Shaping a nanobody against a polyketide cyclase

The target is a polyketide cyclase from Sulfuriferula, or possibly one domain of it.

Target sequence: MDWSHIIIPEIPVAAILQHCTLANLPRLCTDVYHVEDIVADGSTARTECLWGVFELECRPIRNGIRYALTSCPNAFQWTVTSRHGETVVHGSINQMTPDPEFAESIAEFLQNFHSGLRQQAHRNDNPPSEP

Starting nanobody: QVQLQESGGGLVQPGGSLRLSCAASGSGFRVLIMGWYRQVPGKERELVATIYLAGQTVFADSARGRFTISRGNAKNTVYLQMNNLKPEDTAVYYCWSLTRSRRRTSTWGQGTQVTVSS

The predicted pose of the binder on its target:
């Protein structure tokens, strides 16, 4: 199962890489409470979030970044990519028909992350009004 | 607004057991996380156990192996099963919950006294 949120105008890939780090994740998403034990290259850490305590990965991908809860049995991961004038926050789990309450919690997590990223990207530039 | 109601506290002999219950009530909310904290007078509130939305649990060292935490079928109730109780477990036990409506809100219960003495 997967979810997507779109940000317009596009956030430059350089700004995605600047904001979308393990250290900054709790500021981007209030459902992430702590990120600790960040390795020296910033690629892995341990996180406490609304679902529990997990091993967490963040790595560059084409046109953006990927976060993953690498110890999560549902294989939750999400990406931030910029292409064709828009930025897409895309998340997925390995279940096709998850419990509806769990699925809704993921949808809200991704909405909160999307909102936090949009706000931080607009603070560095004059924020546009967007409907 | 979410309200938390604890029950199941009381007086018990050392080595005994108690089961605490906490029910979340209100309208237009969903329970994400529930847990138990305890407080001895003059000390800070300390974690006892937490159960997260996906069912993962965390325990304080003092509780691990003696206590278990579970959620009711409707996910609005949390239980703390306390076994092999010791005098040092004497405290006020507080239910805590993170809930969601339009935003996420944390809420504390009013507390239930647990007293372990002979």
């Amino acid at each position: 199962m997967d979810w997507s949120h779109i940000i317009i105008p596009e956030i430059p890939v350089a700004a995605i890489l600047q904001h979308c780090t393990l250290a900054n994740l709790p500021r981007l998403c209030t459902d992430v409470y702590h990120v600790e034990d960040i390795v020296a290259d910033g690629s892995t850490a341990r996180t406490e979030c609304l679902w529990g305590v997990f091993e967490l990965e963040c790595r560059p991908i084409r046109n953006g970044i990927r976060y993953a809860l690498t110890s999560c049995p549902n294989a939750f991961q999400w990406t931030v990519t910029s292409r064709h004038g828009e930025t897409v926050v895309h998340g997925s789990i390995n279940q096709m028909t998850p419990d509806p309450e769990f699925a809704e919690s993921i949808a809200e997590f991704l909405q909160n992350f999307h909102s936090g990223l949009r706000q931080q990207a607009h603070r560095n530039d004059n924020p546009p009004s967007e409907p | 607004q979410v309200q938390l109601q604890e029950s199941g506290g009381g007086l018990v002999q050392p080595g005994g057991s108690l089961r605490l219950s906490c029910a979340a009530s209100g309208s237009g909310f969903r329970v994400l996380i529930m847990g138990w904290y305890r407080q001895v007078p003059g000390k800070e509130r300390e974690l006892v156990a937490t159960i997260y939305l996906a069912g993962q649990t965390v325990f304080a060292d003092s509780a691990r192996g003696r206590f278990t935490i579970s959620r009711g079928n409707a996910k609005n109730t949390v239980y703390l099963q306390m076994n092999n109780l010791k005098p040092e477990d004497t405290a006020v036990y507080y239910c805590w919950s993170l809930t969601r409506s339009r935003r996420r809100t944390s809420t504390w219960g009013q507390g239930t006294q647990v007293t372990v003495s002979s």

The site spans the target's strand residues Y33, E48, C49 and G52 to F54, loop residues such as T30, D31, L50 and W51, and a helical face from E101 to N112. Numbering is sequential along each chain, without an antibody scheme, and every substitution is in the binder. No experiment stands behind what follows: structures and binding outcomes alike are predictions.

Trial 1. In CDR3, R104 only grazes the target's D31. How does R104N affect recognition of the target?

Prediction: Recognition improves. N104 hydrogen bonds to the backbone of target T30, a partner its short amide may reach more easily than arginine does. R104N is carried forward.

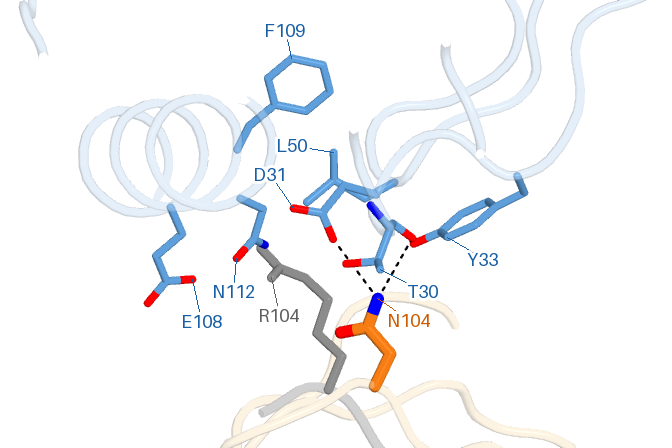
R104N near target T30 and D31, with the old side chain gray, the new one orange and target residues blue. In every panel, a dashed line is a polar contact in that particular model; the discussion ignores those that don't recur across predictions.

Trial 2. I33 in CDR1 packs against target Y33, and R100 in CDR3 forms salt bridges with target D31 and E108. Would one anticipate weaker binding with I33V and R100F?

Prediction: Yes, far weaker, and no reliable pose emerges. Phenylalanine cannot pair with those acids and valine offers less packing surface, so either could contribute. Both are discarded.

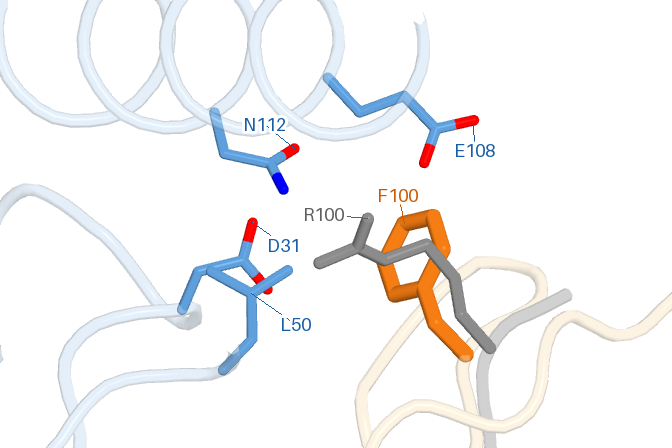
R100F, laid onto the earlier pose, near target D31 and E108.

Trial 3. R30 in CDR1 currently pairs with target E108, and A54 in CDR2 rests against target W51. Would R30K with A54M tighten or loosen the grip?

Prediction: Tighten it greatly. K30 keeps the salt bridge, while M54 packs against target F102. Methionine's longer nonpolar reach is a plausible cause, though neither substitution is tested alone. Both are carried forward.

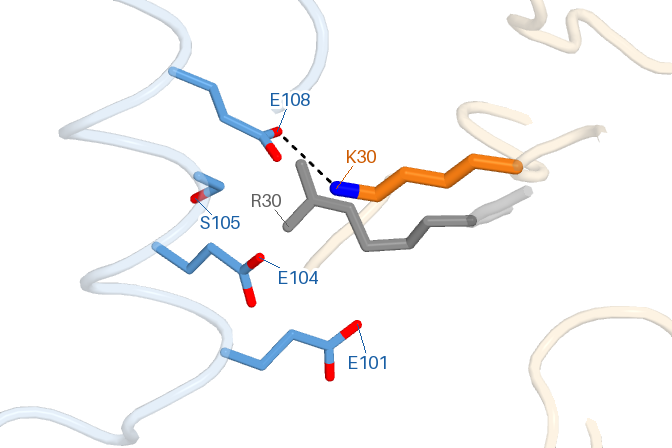
R30K near target E104, S105 and E108.

Trial 4. Y52 in CDR2 hydrogen bonds to target E48 and packs against it and L50, W51 and G52; N104 bonds to the target's T30 backbone. Are Y52F and N104K tolerated without loss of affinity?

Prediction: No, modelled affinity falls. F52 loses the hydrogen bond and the L50 contact. K104 trades its backbone bond for salt bridges to target D31 and E108, while binder K30 gains target E104 and binder L32 packs on target L50. These gains apparently fail to repay the losses, and we keep neither substitution.

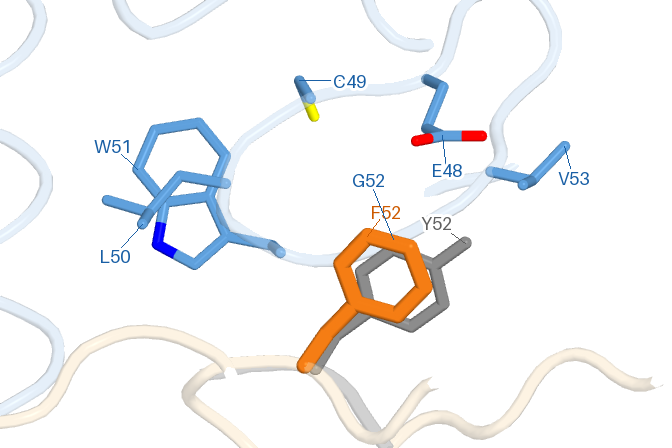
Y52F beside target E48, L50, W51 and G52.

Trial 5. L53 in CDR2 packs against target L50, their backbones hydrogen bonded, and R100 pairs with target D31. Which way does affinity move with L53N and R100E?

Prediction: Sharply downward, with no dependable pose. Asparagine puts a polar group against a leucine, and glutamate faces an acid that probably repels it. The pair is dropped, its effects unseparated.

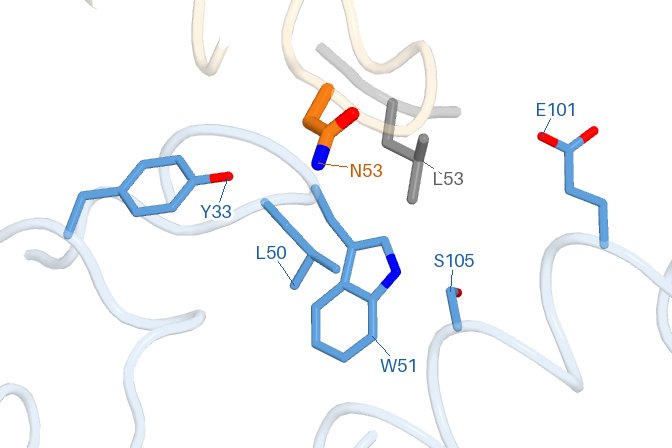
L53N near target L50 and W51.

Trial 6. Return to Y52, which lies along the target's E48 to G52 stretch. Should Y52I bind worse than the best design so far?

Prediction: Yes, much worse, and the model cannot place the binder with confidence. This substitution stands alone, so hydrophobicity at 52 appears insufficient without tyrosine's flat ring and hydroxyl. Y52 stays.

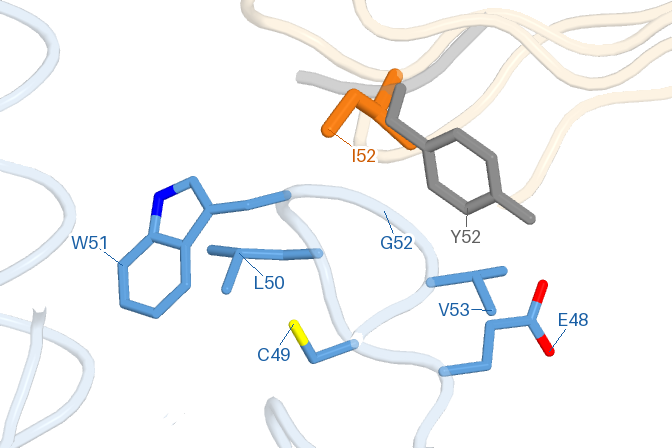
Y52I, laid onto the earlier pose, beside target E48 to V53.

Trial 7. The same tyrosine hydrogen bonds to an acid, target E48. What does Y52K do to recognition?

Prediction: Recognition suffers badly, leaving no credible pose. Lysine could in principle pair with E48, but a flexible charged chain probably cannot replace the ring's packing. Y52 stays again.

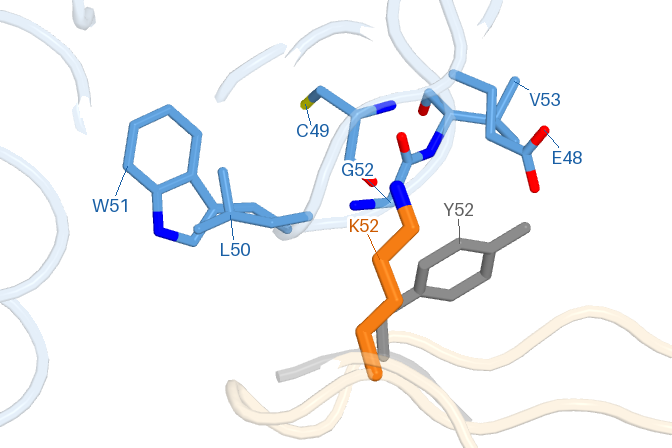
Y52K, laid onto the earlier pose, near target E48 and W51.

Trial 8. Near Y52 and its contacts along that stretch, V58 in CDR2 just brushes target V53. Would one anticipate weaker binding from Y52L with V58T?

Prediction: Yes, far weaker, without a trustworthy pose. The earlier trials make the lost tyrosine the likelier cause, although V58T is not isolated. Neither is kept.

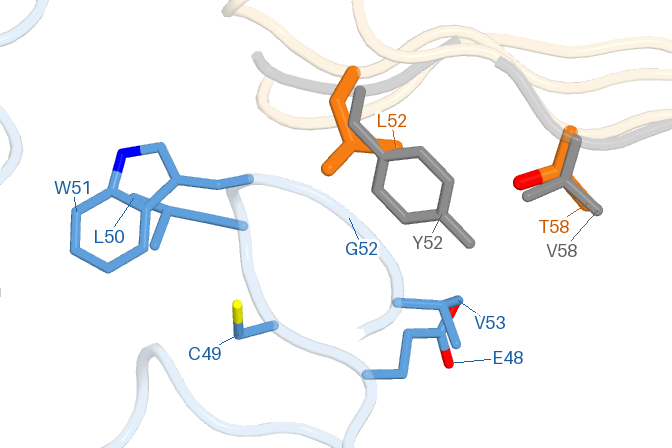
Y52L and V58T, laid onto the earlier pose, near target E48 to V53.

Trial 9. I33 still packs against target Y33, and R100 pairs with target D31. Would I33V with R100N tighten or loosen the grip?

Prediction: Loosen it. V33 retains the Y33 contact, but N100 loses the salt bridge and only skims target E108 and N112. The missing charge is a likely cost, though the smaller valine may also matter. Both are set aside.

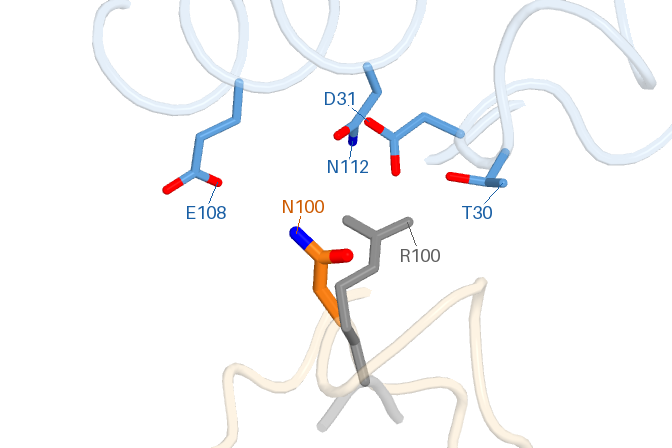
R100N near target D31, E108 and N112.

Trial 10. L32 in CDR1 lightly touches target Y33 and L50, and L98 in CDR3 packs against that Y33. Are L32F and L98I tolerated without loss of affinity?

Prediction: No, some computed affinity is lost. F32 packs against target L50, I98 still meets target Y33, and binder N104 gains a hydrogen bond to target D31. These contacts do not explain the decline. Both leucines stay.

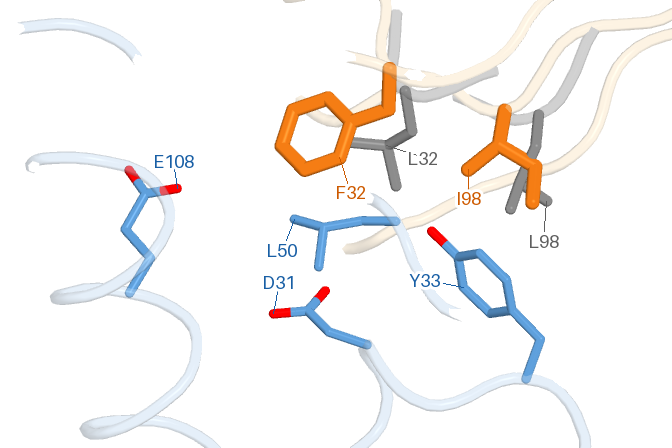
L32F and L98I near target Y33 and L50.

Trial 11. K30 pairs with target E108, and R100 with target D31. Which way does affinity move with K30D and R100N?

Prediction: Steeply downward, with no convincing pose. R100N still allowed a pose in trial 9, which suggests that an aspartate facing target E108 adds damaging repulsion. Neither is adopted.

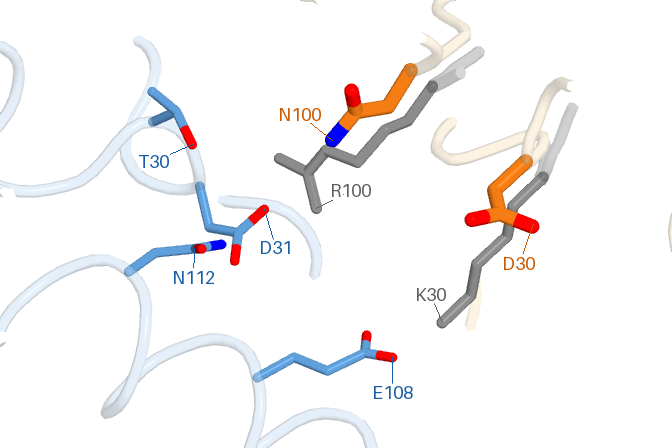
R100N and K30D, laid onto the earlier pose, near target D31 and E108.

Trial 12. Q56 in CDR2 packs against target G52 and hydrogen bonds to the backbone of target V53. Should Q56V bind worse than the best design so far?

Prediction: Yes, worse. V56 makes only glancing contact with target W51 and G52, probably because it is shorter, and its side chain cannot hydrogen bond. Q56 stays.

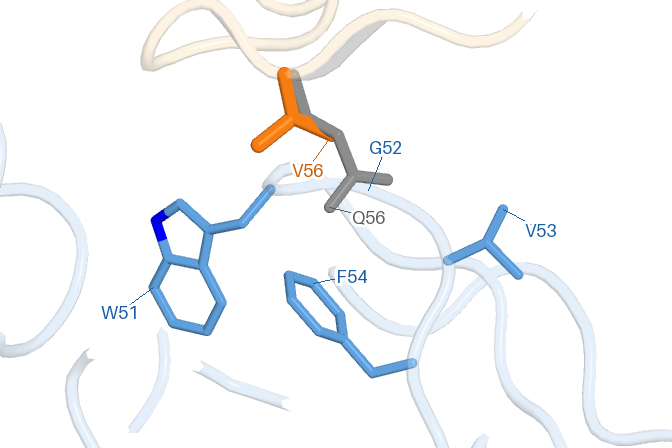
Q56V beside target W51, G52 and V53.

Trial 13. Both I33 and L98 pack against target Y33. How do I33F and L98Y affect recognition?

Prediction: Recognition improves. F33 keeps target Y33 and extends to E48, C49 and L50, while Y98 keeps it and hydrogen bonds to the target's T30 backbone. Binder L32 now packs against target D31 and L50, and binder W96 against target Y33. The larger rings seem to fill this region better, though the credit cannot be divided. Both are carried forward.

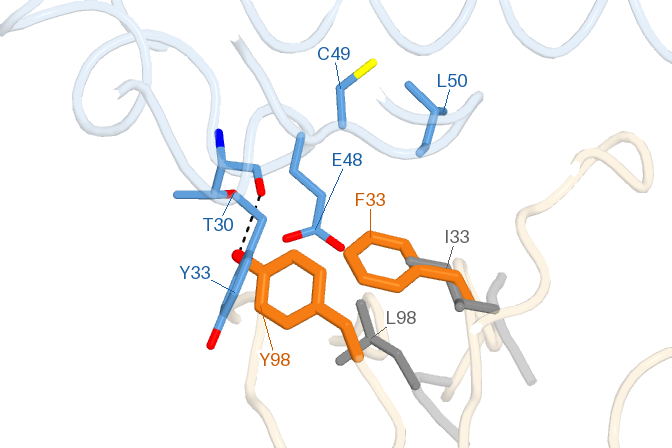
I33F and L98Y near target T30, Y33 and E48 to L50.

Trial 14. N104 now packs against target T30 and hydrogen bonds to its backbone and side chain, and to target D31. Would one anticipate weaker binding with N104H?

Prediction: No, comparable binding is anticipated. H104 loses the backbone bond but preserves the rest, so another compact polar residue appears to serve. With no clear gain, N104 stays.

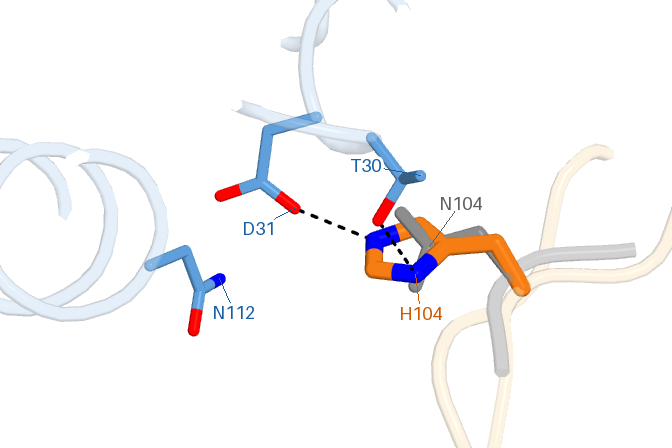
N104H near target T30 and D31.

Trial 15. F33 packs against target Y33, E48, C49 and L50, while Q56 now only brushes target W51, G52 and F54. Would F33I with Q56G tighten or loosen the grip?

Prediction: Loosen it greatly, and the pose shifts. I33 reaches only target Y33, and G56 makes a backbone hydrogen bond with target W51. Binder L32 swaps target D31 and L50 for Y33, and K30 loses its salt bridge; new contacts from binder Y52 and M54 do not appear to compensate. Lost ring packing and glycine's flexibility may both contribute. Neither is kept.

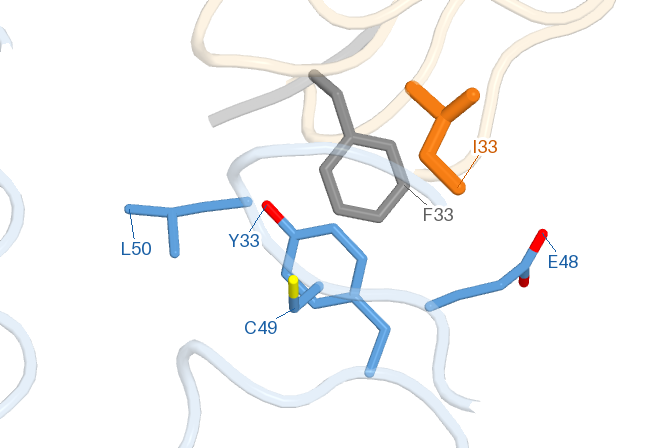
F33I near target Y33, E48, C49 and L50.

Trial 16. F33 covers that same patch, and W96 in CDR3 packs against target Y33. Are F33D and W96P tolerated without loss of affinity?

Prediction: No, the modelled loss is large. D33 hardly reaches target Y33, and P96 makes no lasting contact. Binder L32, Y52 and Y98 also lose contacts, although R100 gains packing against target E108. Removing both rings probably undoes the packing around target Y33, and aspartate may repel target E48. Both are discarded.

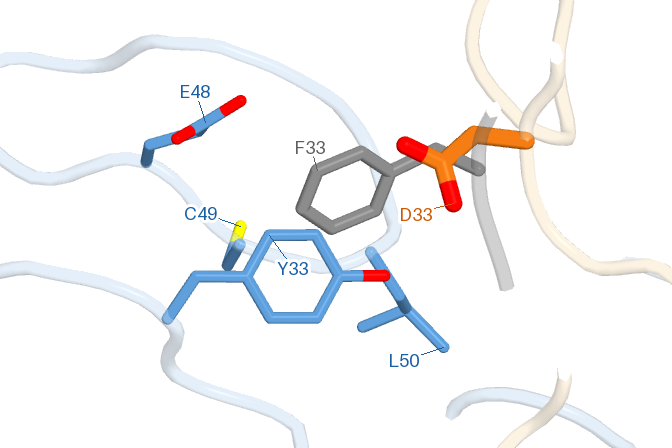
F33D near target Y33 and E48.

Trial 17. Y52 still bonds to target E48 and packs along the adjoining loop, and R100 pairs with target D31 and E108. Which way does affinity move with Y52I and R100L?

Prediction: Far downward, with no reliable pose. Y52I alone did as much in an earlier design, so the cost of R100L cannot be read here. Neither is kept.

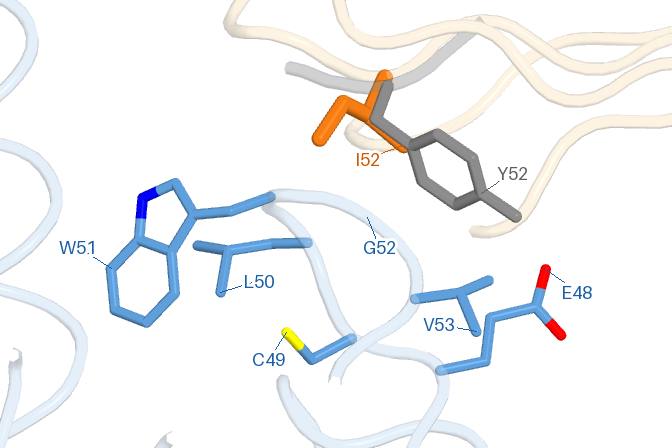
Y52I, laid onto the earlier pose, beside target E48 to V53.

The best design overall carries R30K, I33F, A54M, L98Y and R104N. It has a confidently modelled interface and is predicted to bind far better than the starting nanobody.

Final sequence: QVQLQESGGGLVQPGGSLRLSCAASGSGFKVLFMGWYRQVPGKERELVATIYLMGQTVFADSARGRFTISRGNAKNTVYLQMNNLKPEDTAVYYCWSYTRSRRNTSTWGQGTQVTVSS

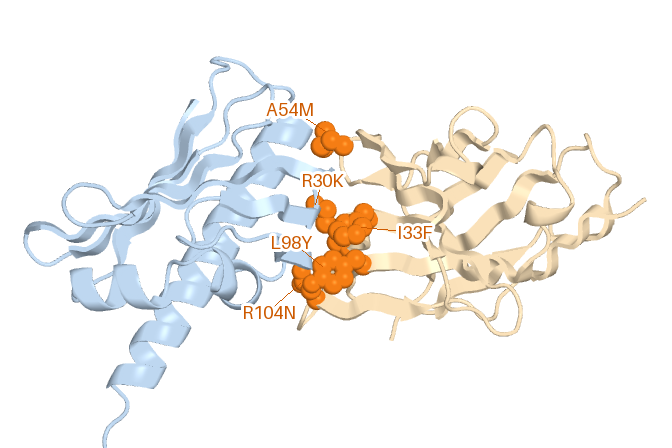
The final complex, with the target pale blue, the binder pale orange and side chains that differ from the start as orange spheres.

What does this target want from a binder? The predictions favor tyrosine at binder position 52, offering a ring to the target's L50 to G52 stretch and a hydroxyl to its E48. They favor aromatic residues at binder 33, 96 and 98 around target Y33, with leucines at 32 and 53 against target L50 and methionine at 54 reaching target F102. Much of this support comes from paired substitutions.

Toward the target's acids, the predictions favor positive charge: binder K30 at E108, R100 at D31 and E108, and the framework's K75, never varied, at E101. Binder 104 is better served by asparagine or histidine beside target T30, and 56 by glutamine than by valine. They argue against replacing Y52, shrinking the rings around target Y33, removing the charge at 100, or putting acids at binder 30, 33 or 100.